# Binder variants against a DUF4364 domain-containing protein

The target is a DUF4364 domain-containing protein from Eubacteriales.

Target sequence: MSEESLTLYKLMVLYMLDNLDFPLTTSQLSEFFVTHGYTSYFHMQQAVNELDESDFIRGELIRNTTHYYLTSHGREALQMFESKISDAIKNDILDYFKENKYQLRKEVNITADYYPLKKGEYMVHAQIKERGTVLMELKINVVSKEQAIAICDKWSEKSDTVYCQIMETLLLND

Starting binder: PSRERFELTLELKNGSTVTIVVTAENDEEARRLRSLLAAAADDADDDPEAIRRLRELAEALMSLN

In silico complex, binder last:
Amino acid sequence: MSEESLTLYKLMVLYMLDNLDFPLTTSQLSEFFVTHGYTSYFHMQQAVNELDESDFIRGELIRNTTHYYLTSHGREALQMFESKISDAIKNDILDYFKENKYQLRKEVNITADYYPLKKGEYMVHAQIKERGTVLMELKINVVSKEQAIAICDKWSEKSDTVYCQIMETLLLND
Amino acid sequence: PSRERFELTLELKNGSTVTIVVTAENDEEARRLRSLLAAAADDADDDPEAIRRLRELAEALMSLN
Repeated sequence: MSEESLTLYKLMVLYMLDNLDFPLTTSQLSEFFVTHGYTSYFHMQQAVNELDESDFIRGELIRNTTHYYLTSHGREALQMFESKISDAIKNDILDYFKENKYQLRKEVNITADYYPLKKGEYMVHAQIKERGTVLMELKINVVSKEQAIAICDKWSEKSDTVYCQIMETLLLND
Repeated sequence: PSRERFELTLELKNGSTVTIVVTAENDEEARRLRSLLAAAADDADDDPEAIRRLRELAEALMSLN
């Protein structure tokens, strides 16, 4: 991959993140590039790593997957060089988001994972985020790997209901 | 206006713990949550009704229907 192409892909990543109010994973970013024939997953990992090293994006590790936010430095770089992104590329990105934004948001905002603590004990960590803010976290100690897996598998489906029930309960009393 | 976070840890019947962290959306929610948590911390024998019901909800969540 040429340095010119790598630079363009970096700018496109900055543009993608600037047009969303939630972060994306490397896999989510790469899917756009691969499905539109721009480059490979391998080259996208290089582009994302270099953006992170330059502090143009910032990673948060959630559920063993890093979620990237645009930094103020990255926004400034985009503002300086945005004209190097053709209108055709910008339209591809915006059309992609028009079709996929809801699913992308759900994938990064509603997350759950588990990890071992002690022999036979696991911690489930479930989150709901909105616009970069963690609205709710649950940290649950369980003594069964099967229970930890079940909670994680159900979280995407149940999270909104659980959030509403918890907040209603917490705010019910005067 | 507040993005204040509130943390509560519940011990369930089976000895498991559930830690709940929520972010208040506005000052009124922050005041109500702050008051609730202060009341919960202040009374070792009587949980506020909201905390008792929240423990029941957490018990139900752990059943994993």

All structures here are computer models, and every effect on binding is predicted from them rather than measured.

## The edge strand and the hydrophobic face beside it

It seems that V22Y + R32N, placed in the starting binder as the first baseline, is highly unfavorable to predicted binding. In that baseline, binder V22 on strand 2 rests against target M136, M167 and L170, while binder R32 on helix 1 touches target L171 and hydrogen-bonds to its backbone. The mutant has no reliable docked position, so its contacts cannot be read. Tyrosine may be too large for the valine's space, but the loss of arginine could also matter.

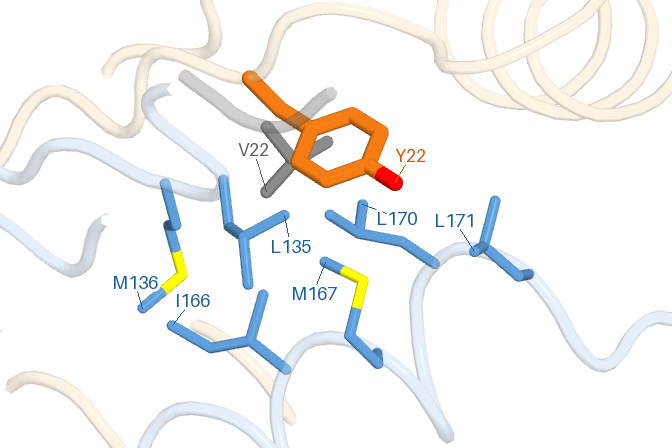
V22Y near target M136, M167 and L170, with the old side chain in gray, the new one in orange and target residues in blue. Only one of the repeated predictions is pictured each time, with dashes for its possible hydrogen bonds; the description keeps to bonds found in a majority of the models.

Taken alone, the N65E mutant is predicted to bind about as tightly as the baseline. The binder's C-terminal asparagine only grazes target K154, and the glutamate lies against target I151. Binder R32 also gains a hydrogen bond to target N173, and binder R53 a contact with target L172. These additions bring no clear benefit, perhaps because they are peripheral, and N65 stays.

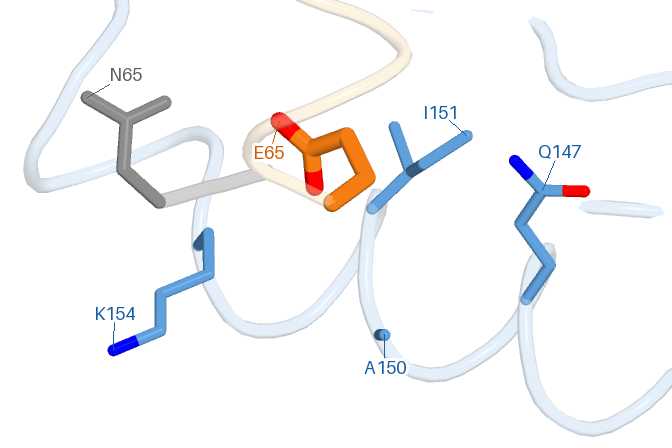
N65E beside target I151 and K154, with the old binder laid onto the new pose.

Judged against the baseline, the I20R + R53T mutant's modelled hold is far looser. Binder I20 points from strand 2 toward target L138 and I166, whereas binder R53 on helix 2 only brushes target T169 and L172. No convincing complex emerges for the mutant. Burying a charge among hydrocarbon side chains is costly, which makes I20R the likelier cause, although the changes are not separated.

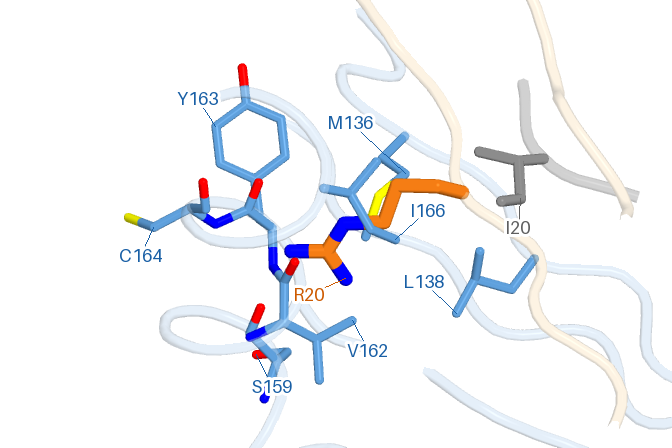
I20R near target L138, Y163 and I166, with the mutant laid onto the earlier design's pose.

## The binder's helices and tail

The L54Y mutant gives a large loss in predicted affinity. Binder L54, on helix 2, sits against I166, T169 and L170 of a target helix. With tyrosine there, the binder cannot be placed with confidence. This single change suggests that the site suits a compact aliphatic group much better than a long ring with a polar tip.

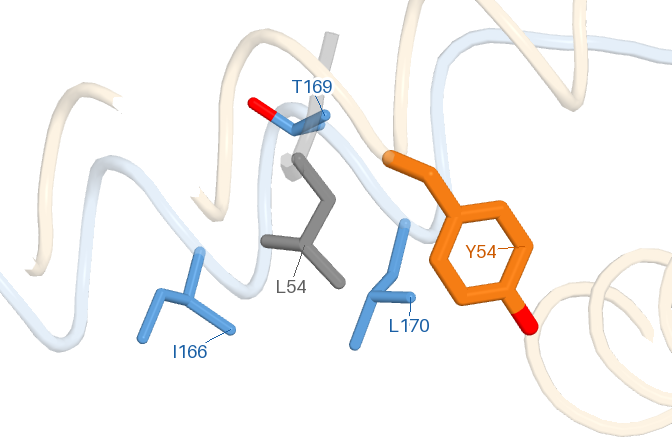
L54Y near target I166, T169 and L170, with the mutant laid onto the earlier design's pose.

Placed in the baseline, L57I appears favorable to predicted binding. Both side chains reach from helix 2 to target Q165 and I166, and in the mutant binder L64 also meets target K158. Isoleucine keeps leucine's size but branches closer to the backbone, which may fit this surface better; the unchanged partners at 57 do not settle the reason. L57I enters the baseline.

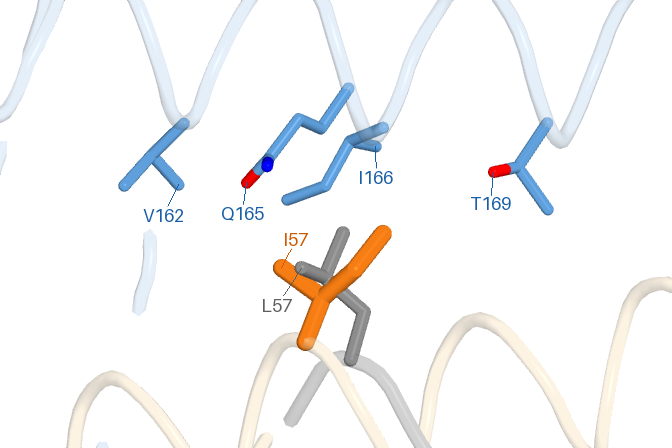
L57I among target V162, Q165, I166 and T169.

The V21P + L64A mutant may well bind far less tightly than the baseline, by prediction. Binder V21 normally shares a backbone hydrogen bond with target E137, and L64 in the binder's tail leans on target K154 and K158. The mutant docks differently, and neither new residue keeps a consistent contact. Proline has no backbone NH and fits poorly in a sheet, so disrupted pairing between binder and target strands is a plausible cause.

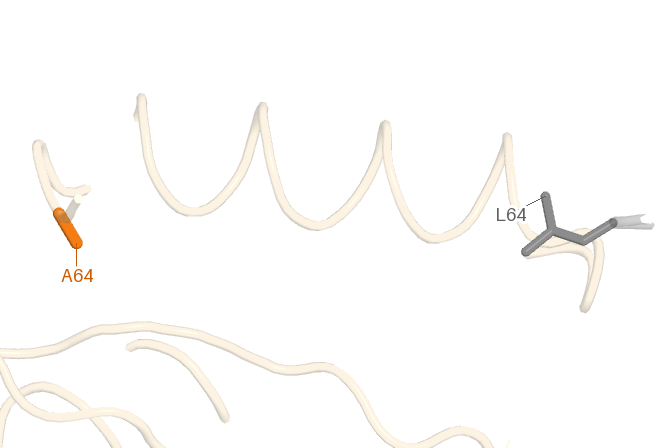
L64A, with the old binder laid onto the new pose and no target residue close enough to draw.

Compared with the baseline, the L36V + L64P mutant has a firmer predicted hold. On helix 1, the smaller V36 keeps the contact with target L170. P64 gives up the leucine's contacts with target K154 and K158, and binder M62 loses target V142. However, the backbones of binder L61 and S63 now hydrogen-bond to K154, and L61 meets target W155. Proline may shape the tail to present those backbone groups, though V36 could share the credit. Both changes carry forward.

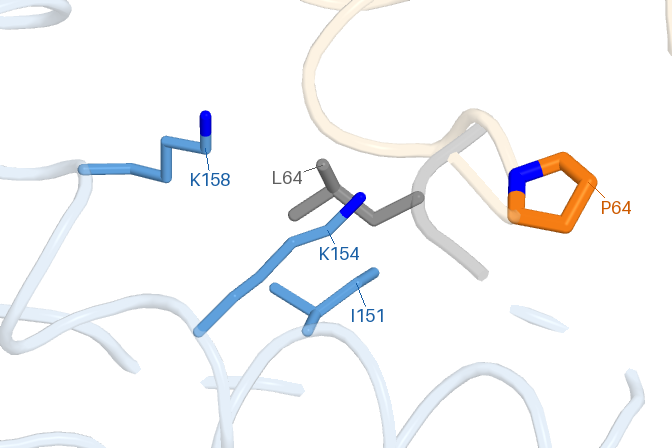
L64P with target I151, K154 and K158.

For L54F + E56S, the result is a large predicted affinity loss. Binder F54 retains the leucine's contacts with target I166 and T169 and adds L170, while position 56 on the same helix engages the target neither before nor after. Binder I57 gains target V162, but binder V22 loses target M136 and L170, and binder L33 loses target L171. The ring may wedge the neighboring surfaces apart. Since phenylalanine has no hydroxyl, bulk is an explanation that also covers L54Y.

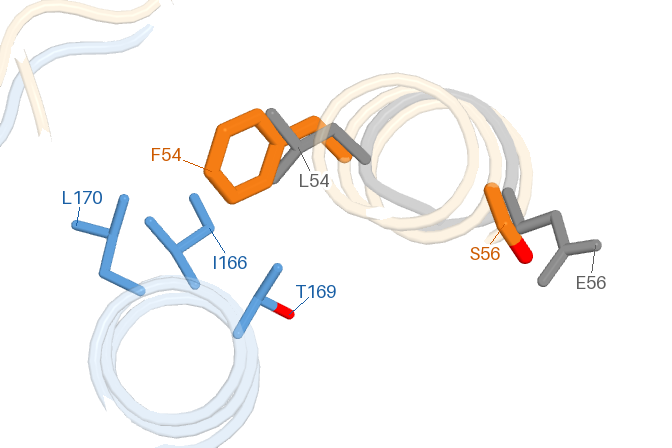
L54F + E56S with target I166, T169 and L170.

## Where strand 2 and helix 2 meet the target

V22A + R53M seems unfavorable to modelled binding when added to the baseline. Where binder V22 fits against target M136, M167 and L170, alanine only skims L135, M136 and M167. Binder position 53 touches target T169 as either arginine or methionine. The loss therefore probably comes from leaving the hydrophobic space at 22 underfilled.

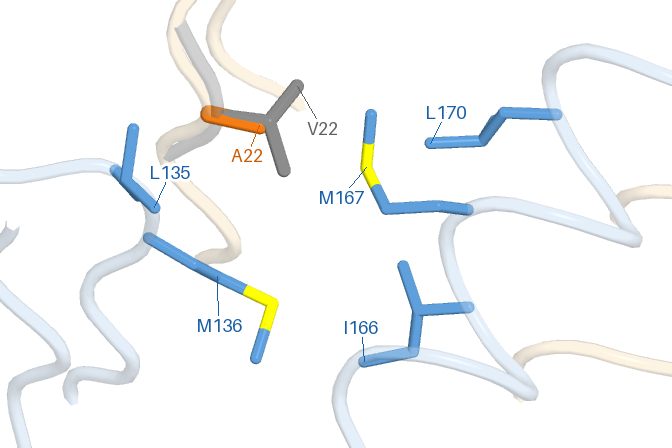
V22A with target L135, M136, M167 and L170.

The A50T + L54Y mutant is expected to bind much less tightly than the baseline. On helix 2, A50 hardly reaches target T169, whereas threonine contacts it and hydrogen-bonds to target N173. Binder Y54 keeps target I166 and T169 and adds a hydrogen bond to the I166 backbone. Meanwhile binder V22 loses target L170, and binder E29 and L33 lose target L171. A ring at 54 again coincides with lost packing nearby, which the new hydrogen bonds apparently cannot repay.

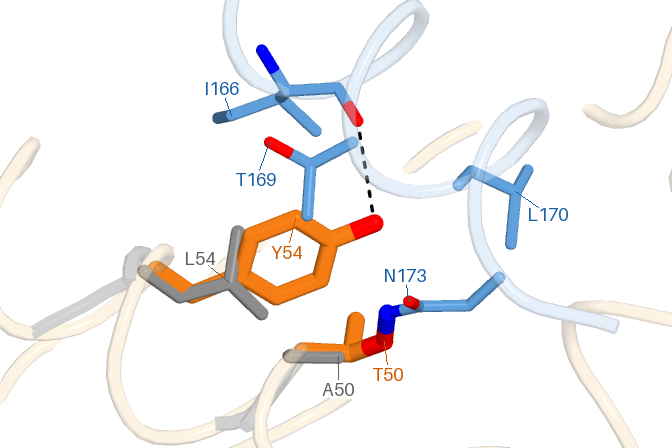
A50T + L54Y with target I166, T169, L170 and N173.

Set against the baseline, the V21P + M62F mutant's computed hold is far looser. Binder V21 both touches target E137 and pairs with its backbone. M62, at the end of binder helix 2, lies on target I140 and hydrogen-bonds through its backbone to target Q147. The mutant yields no trustworthy arrangement. Both mutants carrying V21P fare very poorly, which points toward the strand backbone, although F62 may contribute.

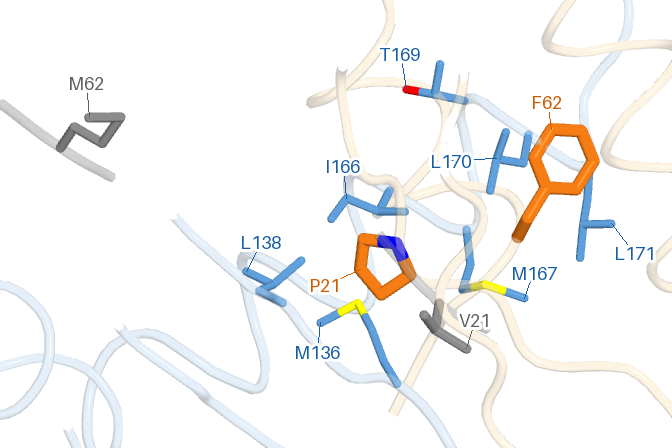
V21P + M62F laid onto the earlier design's pose, with target residues including M136, L138, I166 and L170.

The L61I mutant comes out at parity in predicted affinity. On helix 2, L61 contacts target I151 and W155, and its backbone bonds to target K154. Isoleucine contacts target V162 instead. Binder S63 loses its bond to K154, but binder E25 is also no longer near the like charge of target E130. These shifts may offset one another, and the baseline keeps L61.

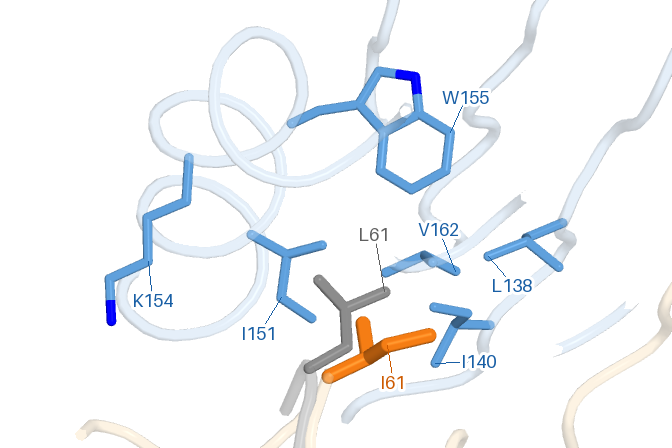
L61I among target I151, K154, W155 and V162.

In the baseline, V21F + V22M looks unfavorable to predicted binding. Binder F21 preserves the backbone bond and contact with target E137 and also reaches target K139. Binder M22 keeps target L170 but loses M136 and M167, while binder I20 shifts from target I166 to M136. With the pairing at 21 intact, the likelier problem is that a long, flexible methionine fills the site less well than valine.

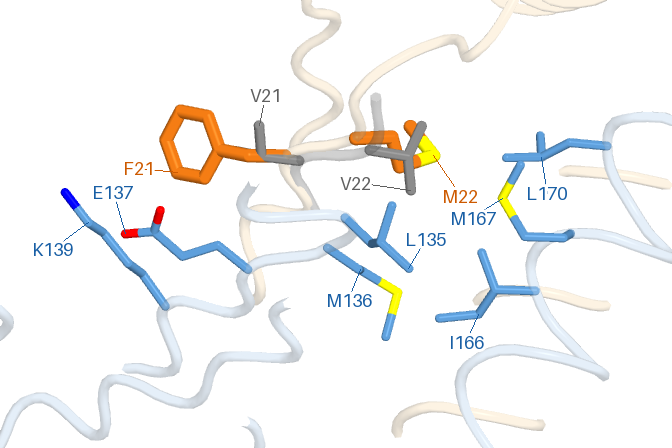
V21F + V22M with target M136, E137, K139, M167 and L170.

On its own, I57S is predicted to make binding far weaker than in the baseline. Binder I57 presses against target Q165 and I166, but serine makes only a glancing contact with Q165. Binder V22 also loses target L170, and binder A50 replaces R53 against target T169. A small polar side chain probably leaves too little nonpolar surface to seat helix 2.

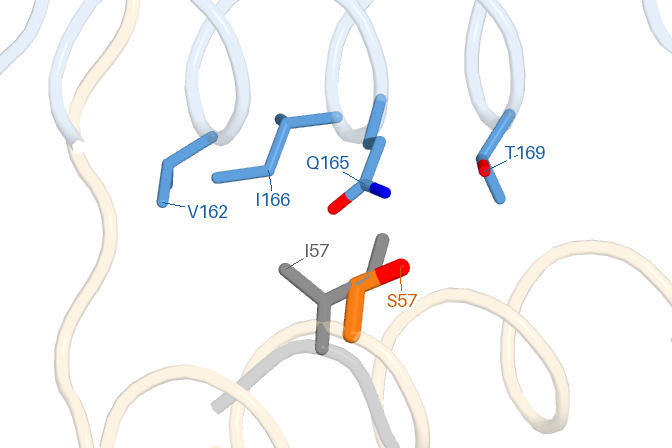
I57S among target V162, Q165, I166 and T169.

## The flanks of the hydrophobic face

Relative to the baseline, the V36T + M62W mutant's predicted hold is looser. Binder T36 keeps the valine's contact with target L170, hydrogen-bonds to its backbone and reaches target L172. Binder W62 spreads across target I140, Q147 and I151 but lacks the backbone bond that M62 makes to Q147. Binder L61 trades target I151 for V162. Tryptophan may displace its neighbor, or threonine may be too polar beside L170; this pair cannot distinguish the two.

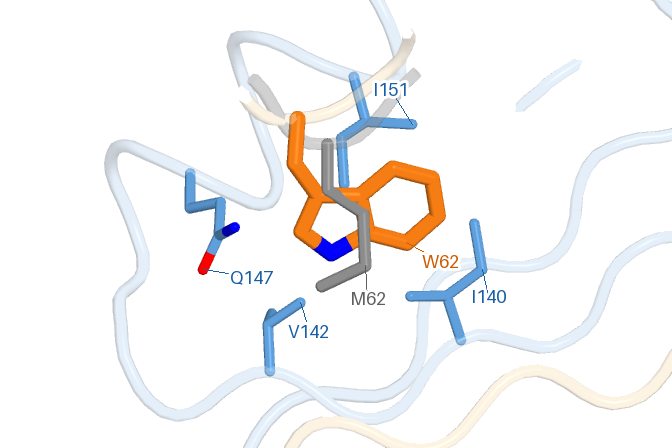
M62W with target I140, V142, Q147 and I151.

The E29D + L33I mutant brings a gain in predicted affinity. Both positions lie on helix 1 and touch target L171 before and after. Binder I33 drops the leucine's contact with target L170, and binder R3 loses target T133. Shorter side chains might let the helix settle more comfortably against L171, but the contacts do not explain the gain. Both changes join the baseline.

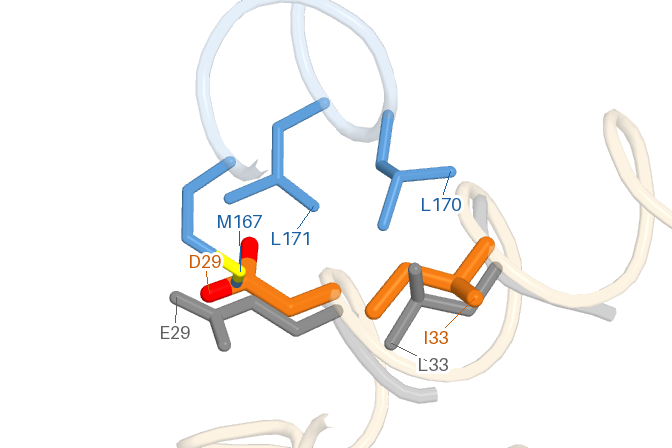
E29D + L33I with target M167, L170 and L171.

It seems that V18Y + R53Y, placed in this baseline, is unfavorable to computed binding. On strand 2, binder V18 touches target I140, and tyrosine extends that contact to L138. Binder Y53 meets target T169, as the arginine does. The contacts show no clear cause, though a ring at either position could be awkward to accommodate.

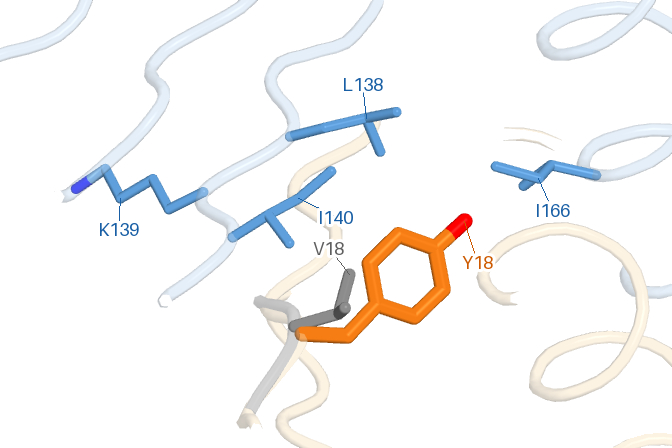
V18Y beside target L138, K139, I140 and I166.

The V18W + D29W mutant may well bind less tightly than the baseline, according to the prediction. Binder W18 adds target L138 to its I140 contact, and binder W29 adds target M167 to its L171 contact. Both mutants with a ring at 18 touch more of the target yet rank lower. That suggests a preference for a compact residue there, although neither isolates the position.

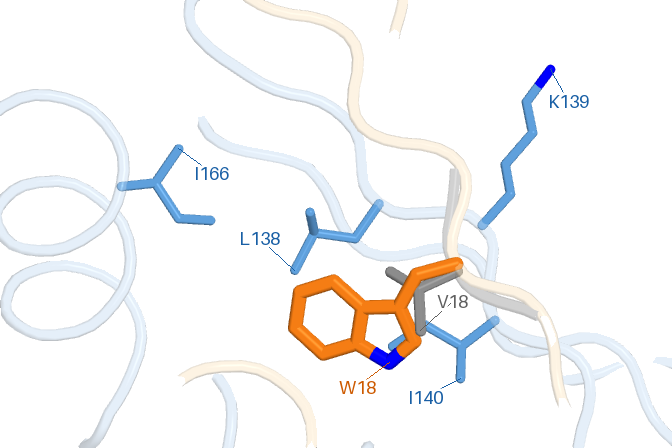
V18W beside target L138, K139, I140 and I166.

## The interface as a whole

The best design carries E29D + L33I + L36V + L57I + L64P. It ranks far above the start in predicted binding, and its interface is modelled with confidence.

Final binder: PSRERFELTLELKNGSTVTIVVTAENDEDARRIRSVLAAAADDADDDPEAIRRLREIAEALMSPN

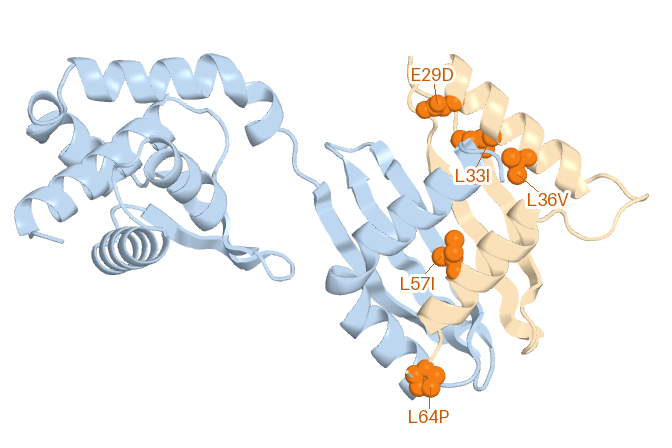
The whole final complex, with the target in pale blue, the binder in pale orange and side chains that differ from the start as orange spheres.

The predictions favor a binder that extends the target's sheet. Binder T17, T19, V21 and T23 pair through their backbones with target N141, K139, E137 and L135, respectively. Between them, aliphatic side chains cover the hydrophobic face: binder V18 on target I140, binder I20 on target L138 and I166, and binder V22 on target M136, M167 and L170. Valine looks well matched at 22, since smaller and larger replacements all rank lower, though always alongside another change.

On binder helix 2, the clearest preferences are leucine at 54 and isoleucine at 57, both against target I166. On helix 1, the favored combination places binder D29 and I33 against target L171 and binder V36 against target L170. Near the tail, hydrophobic binder L61 and M62 cover target I151, W155 and I140, while binder backbone groups bond to target K154 and Q147.

The predictions argue against aromatic rings at binder position 54 and a small polar residue at 57. Less directly, they disfavor proline at 21, a charge at 20 and bulky rings at 18, 22 or 62. Overall they favor intact strand pairing and closely fitted aliphatic side chains over extra contacts that come at a neighbor's expense.